Student: What are we starting from, and how does it sit?

Tutor: The target is a DUF167 family protein from Lichenihabitans: MVLKADRQIFAPAFSSDGDGVRLSVRVTPRAGRTGIDGLVVDADGRASVQVRLVAAPVEGAANASLIAALAAALNLRKRDITIRSGATSRQKILHLAGDAPAIVERLELLLNPTGP

The binder is a nanobody, numbered sequentially along its chain: QVQLQESGGGLVQPGGSLRLSCIASGRTLDLKQAGWFRQVPGKERTFVSGIQGKYHITYYVNSVKGRFTISRDRAKNTVYLQMNSLKPEDTAVYYCAARDNETNYDYWGQGTQVTVSS

Binder Q33, F37, F47, A97 and R99 gather around the target loop carrying I9 and F10. In CDR2, Y55 and I57 lie against the target helix around E108, while Y59 reaches target strand residues L39, V41 and A47. All structures, and all judgments of whether binding rises, falls or holds, are computed rather than measured.

Student: In CDR1, A34 grazes target I9 and F10. What is the expected affinity change for the A34F variant?

Tutor: An increase, making it the current lead. F34 only brushes target F10, while binder Q33 trades its hydrogen bond to F10's backbone for contact with target P12. The benefit may be indirect, through the binder's own packing.

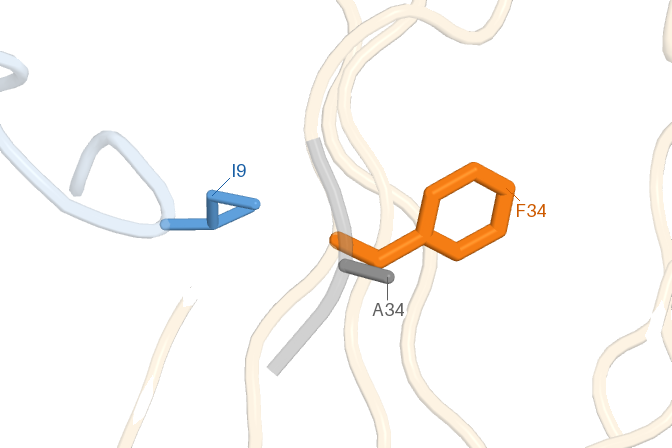
Binder edit A34F is shown near target I9, with the old side chain gray, the new one orange and target residues blue. Throughout, dashed lines are the polar contacts of just the one model drawn; the text goes by what most predictions agree on, which may be fewer bonds.

Student: Y55 hydrogen-bonds to target E105 and touches E108 and L109. Does the Y55F variant hold on more tightly?

Tutor: Seemingly not; its predicted grip stays similar, so we keep tyrosine. F55 retains only the contact with target E108, suggesting the hydroxyl is dispensable here.

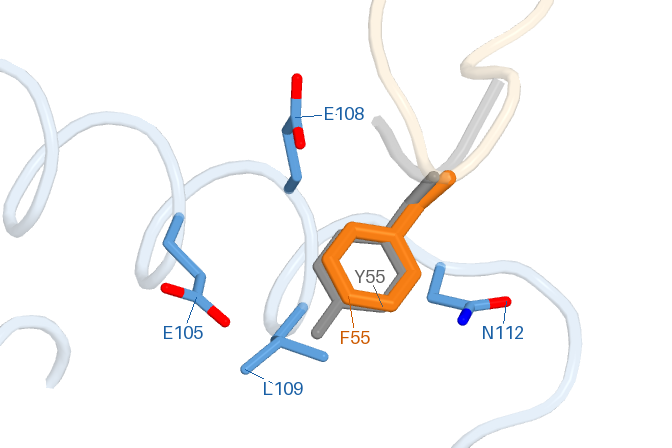
Y55F is shown with target E105, E108 and L109.

Student: In CDR2, Q52 touches target P12 and hydrogen-bonds to F14's backbone. Before I order Q52L, does it hurt binding?

Tutor: No, it is predicted to help, and joins the current lead. The binder repositions, L52 rests against target F14, and binder K54 forms a salt bridge with target E105. Leucine probably suits that aromatic neighbor better than a polar amide.

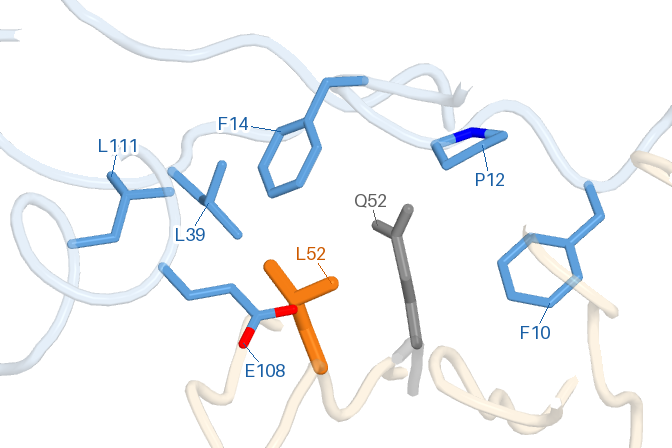
Q52L is shown with target P12 and F14.

Student: Next door, G53 skims target E108. I'm planning G53L; what happens to binding?

Tutor: Predicted binding falls sharply, with no reliable placement on the target. This spot may lack room for leucine.

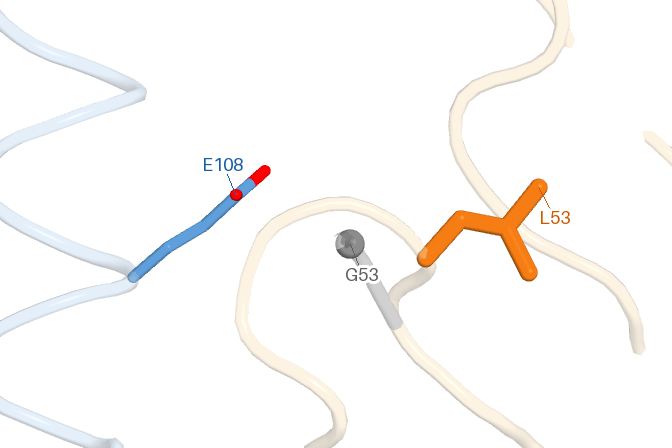
G53L is shown with target E108.

Student: In CDR3, D106 lies against target F10. Which direction does affinity move with D106N?

Tutor: Upward, by prediction, so the current lead becomes A34F/Q52L/D106N. In an adjusted pose, N106 hydrogen-bonds to target I9's backbone, and binder Q33 regains its bond to target F10. A neutral amide can donate hydrogen bonds and probably tolerates this hydrophobic patch better than a carboxylate.

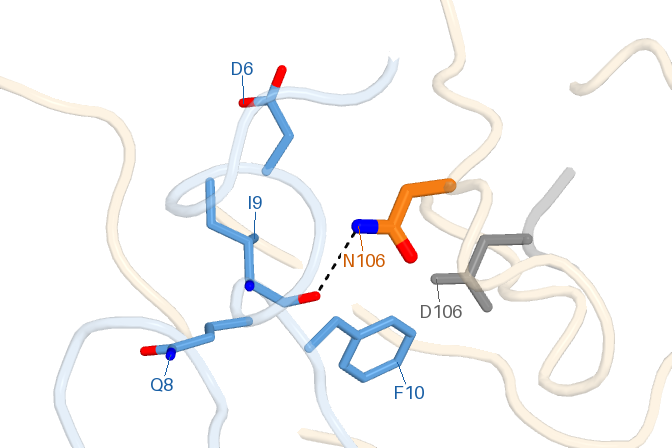
D106N is shown with target I9 and F10.

Student: Y55 now bonds to target E105 and leans on E108 and L109. What affinity change is expected for Y55S?

Tutor: A large decrease, and no convincing pose emerges. Since phenylalanine is tolerated in the earlier design, the ring probably matters more than the hydroxyl.

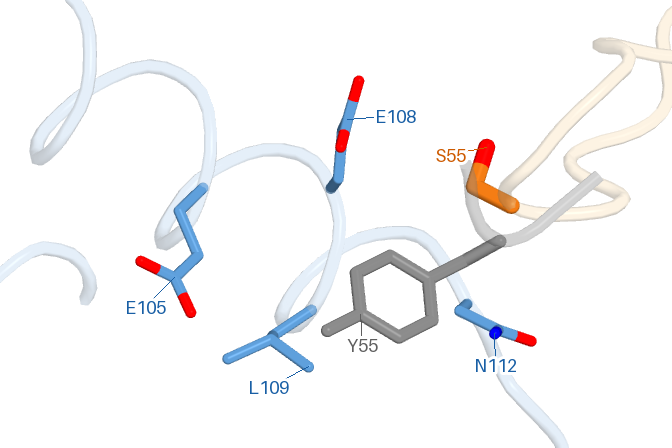
Y55S is shown with target E105, E108 and L109.

Student: Y105, in CDR3, has no consistent target contact. Does the Y105R variant grip more tightly?

Tutor: Seemingly not; its modelled grip loosens greatly. R105 forms a salt bridge with target D6, but the binder moves, and its Q33 bond and F37 packing with target F10 disappear. The charge pair apparently cannot repay those losses.

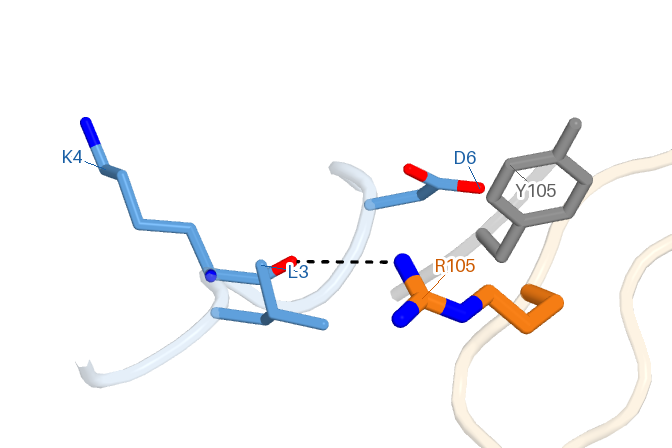
Y105R is shown with target K4 and D6.

Student: T58, in CDR2, also makes no lasting target contact. Would T58L hurt?

Tutor: Yes, predicted binding suffers badly. L58 stays off the target too, while binder L52 switches from target F14 to F10. The contacts don't readily explain so large a loss.

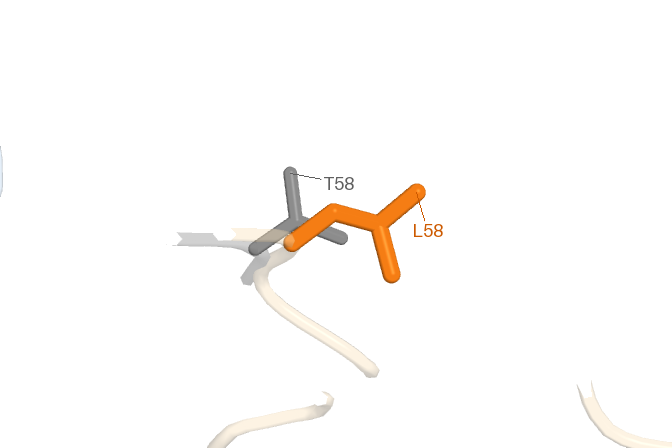
T58L is shown with no target residue close enough to draw.

Student: G35, in CDR1, just reaches target F10. What happens if I introduce G35L?

Tutor: Computed binding drops steeply, and the complex has no dependable pose. Leucine may occupy space that target F10 needs.

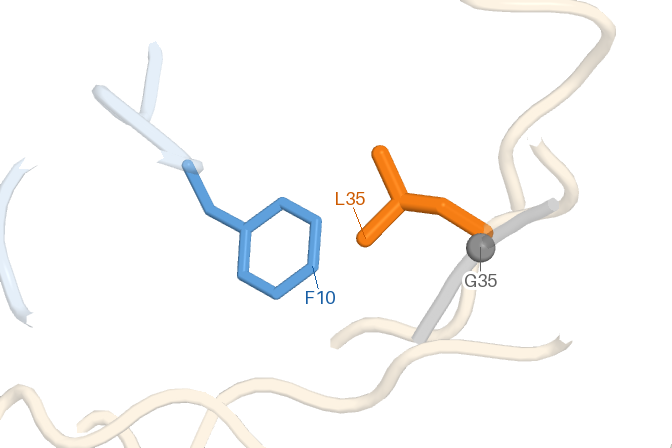
G35L is shown with target F10.

Student: Back at G53, which skims target E108, which way does affinity move with G53T?

Tutor: Far downward in the prediction, again without a trustworthy pose. Even threonine may be too bulky, or the loop may need glycine's backbone freedom.

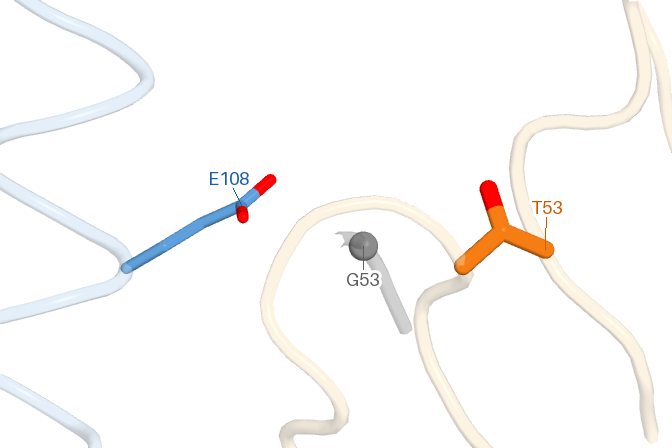
G53T is shown with target E108.

Student: Q33 bonds to target F10's backbone and touches F10 and P12. What change is expected for Q33S?

Tutor: A large decrease. S33 loses steady contact, and the shifted binder gives up F47's backbone bond to target A43. Serine is probably too short to replace glutamine.

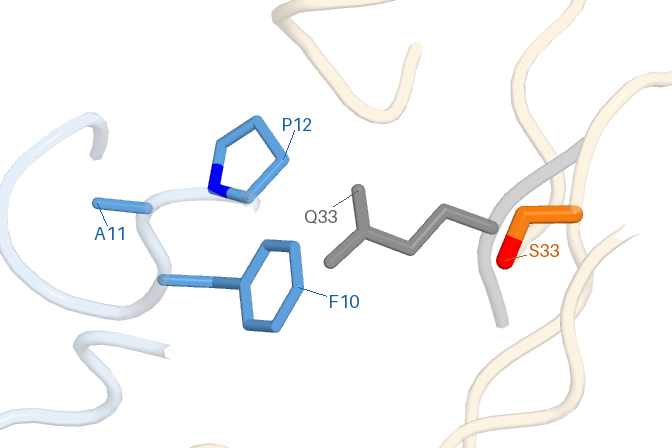
Q33S is shown with target F10, A11 and P12.

Student: In CDR3, R99 bonds to the backbone of target R7 and I9 and lies against F10 and P12. Does R99T hold on more tightly?

Tutor: Seemingly not; the predicted grip is much looser. T99 makes no stable contact, the pose changes, and binder Q33 and F37 leave target F10. Threonine lacks arginine's reach and multiple hydrogen-bond donors, which likely anchor this loop.

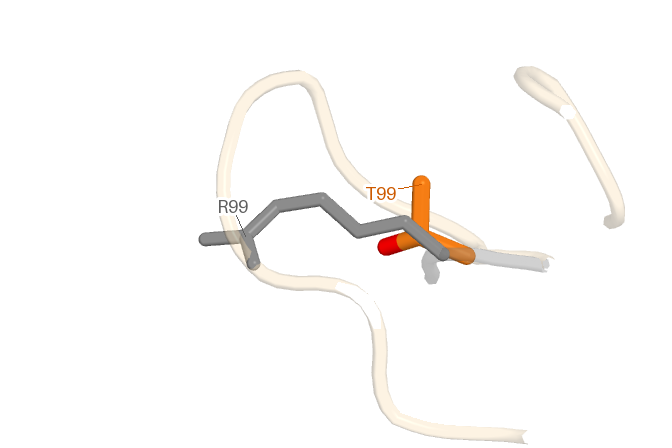
R99T is shown with no target residue close enough to draw.

Student: Before R99W goes on the order sheet, does replacing that same loop-binding arginine hurt?

Tutor: Yes, predicted binding suffers, though less than with threonine. W99 covers target F10, A11, P12 and S15 but makes neither backbone bond. Its broad ring seems to compensate only partly.

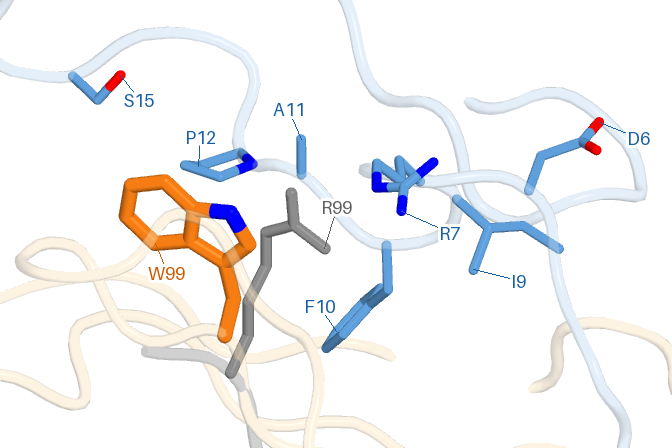
R99W is shown with target F10, A11, P12 and S15.

Student: I'm planning G35P, at the glycine grazing target F10. What happens to binding?

Tutor: It is predicted to decrease greatly. P35 touches target I9 and F10, but binder F37 loses target F10 and D44, and binder L52 loses target F14. Like leucine, proline may crowd the site; it could also distort the backbone.

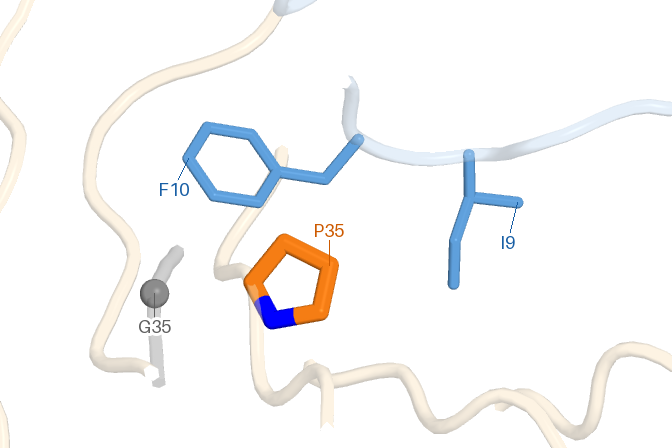
G35P is shown with target I9 and F10.

Student: In CDR3, N104 rests against target R7. Where does affinity go with N104R?

Tutor: Sharply downward, the prediction says, with no well-defined pose. Bulk or repulsion from target R7 could be responsible, but that is inference.

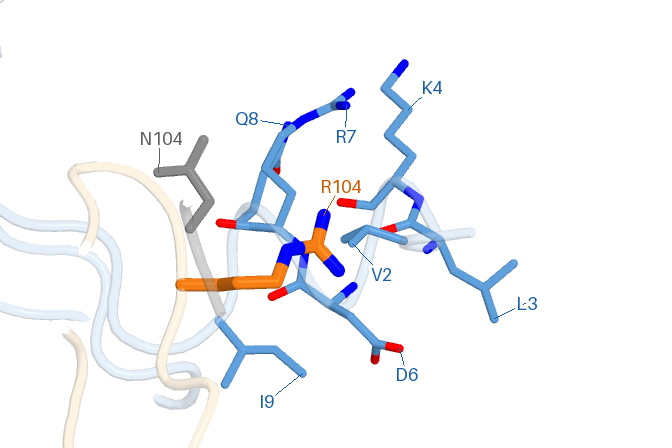
N104R is shown with target D6, R7 and Q8.

Student: What affinity change is expected for G53E, replacing the glycine beside target E108?

Tutor: A large decrease. E53 finds no steady partner, and in the altered pose binder Y55 loses target E105 and L109. Repulsion may contribute, but the uncharged replacements also fare badly, pointing to a need for glycine itself.

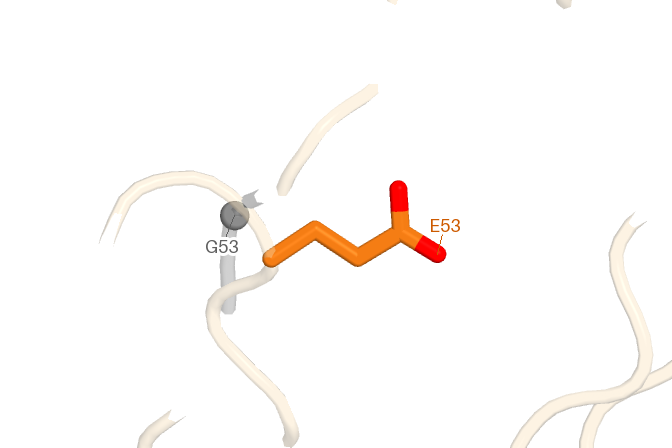
G53E is shown with no target residue close enough to draw.

Student: L52 sits against target F14. Does the L52S variant hold on more tightly?

Tutor: Seemingly not; its computed grip weakens greatly. S52 has no lasting contact, the binder shifts, and its F37 loses target F10 and D44. With glutamine also trailing leucine, hydrophobic bulk appears useful here.

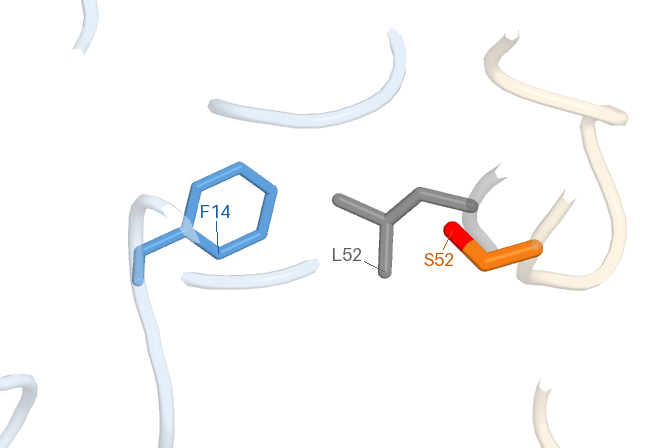
L52S is shown with target F14.

Student: N106 hydrogen-bonds to target I9's backbone. Before I order N106Y, does it hurt?

Tutor: Yes, modelled binding suffers. Y106 touches target K4, D6 and I9 and makes a backbone bond with K4, but the I9 bond goes, and binder F37 and W108 lose contact with I9. The ring may displace more useful packing.

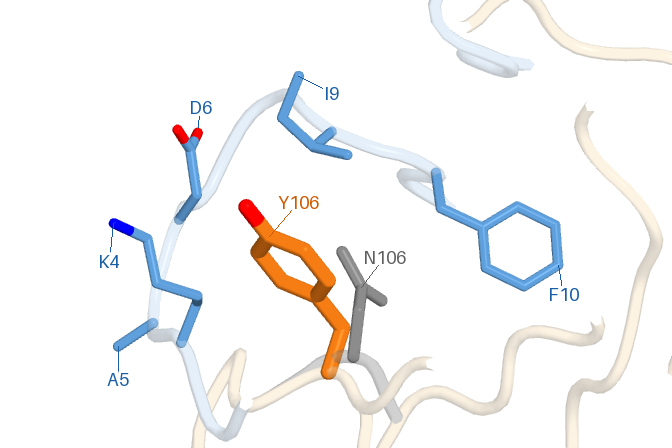
N106Y is shown with target K4, D6 and I9.

Student: R99 bonds to the backbone of target R7 and I9 and touches F10 and P12. What happens to binding with R99K?

Tutor: Predicted binding decreases greatly. K99 merely brushes target Q8 and I9, and the repositioned binder loses contacts with target F10, F14 and D44. Charge alone seems insufficient; arginine's flat, multi-donor tip probably matters.

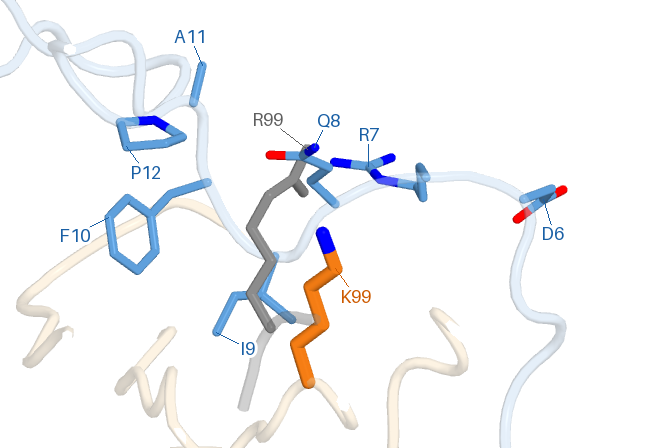
R99K is shown with target R7, I9, F10 and P12.

Student: Which design comes out best overall?

Tutor: A34F/Q52L/D106N, with a confidently modelled interface and much better predicted binding than the start: QVQLQESGGGLVQPGGSLRLSCIASGRTLDLKQFGWFRQVPGKERTFVSGILGKYHITYYVNSVKGRFTISRDRAKNTVYLQMNSLKPEDTAVYYCAARDNETNYNYWGQGTQVTVSS

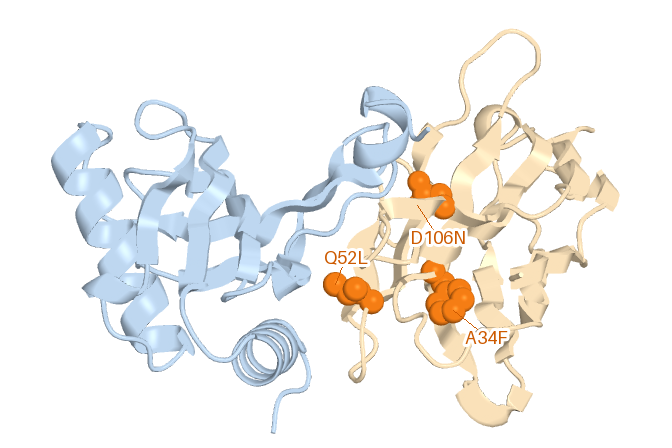
The final complex shows the target in pale blue, the binder in pale orange and the edited side chains as orange spheres.

Student: So what does this target want from a binder?

Tutor: The predictions favor gripping its R7 to P12 loop in two ways. Binder Q33, R99 and N106 hydrogen-bond to the backbone, while binder F37, F47, A97 and W108 surround target I9 and F10. They also favor phenylalanine at binder position 34, leucine at 52 against target F14, and an aromatic ring at 55 against the target helix. Binder I57 adds helix contact, and Y59 covers the target strands.

They favor keeping binder G35, G53 and even T58, which stays off the target. Avoid shrinking binder positions 33, 52 or 55 to serine, replacing R99, or putting arginine at 104 or 105 or tyrosine at 106. In these models, a new contact is a poor trade when it loosens the hold on target I9 and F10.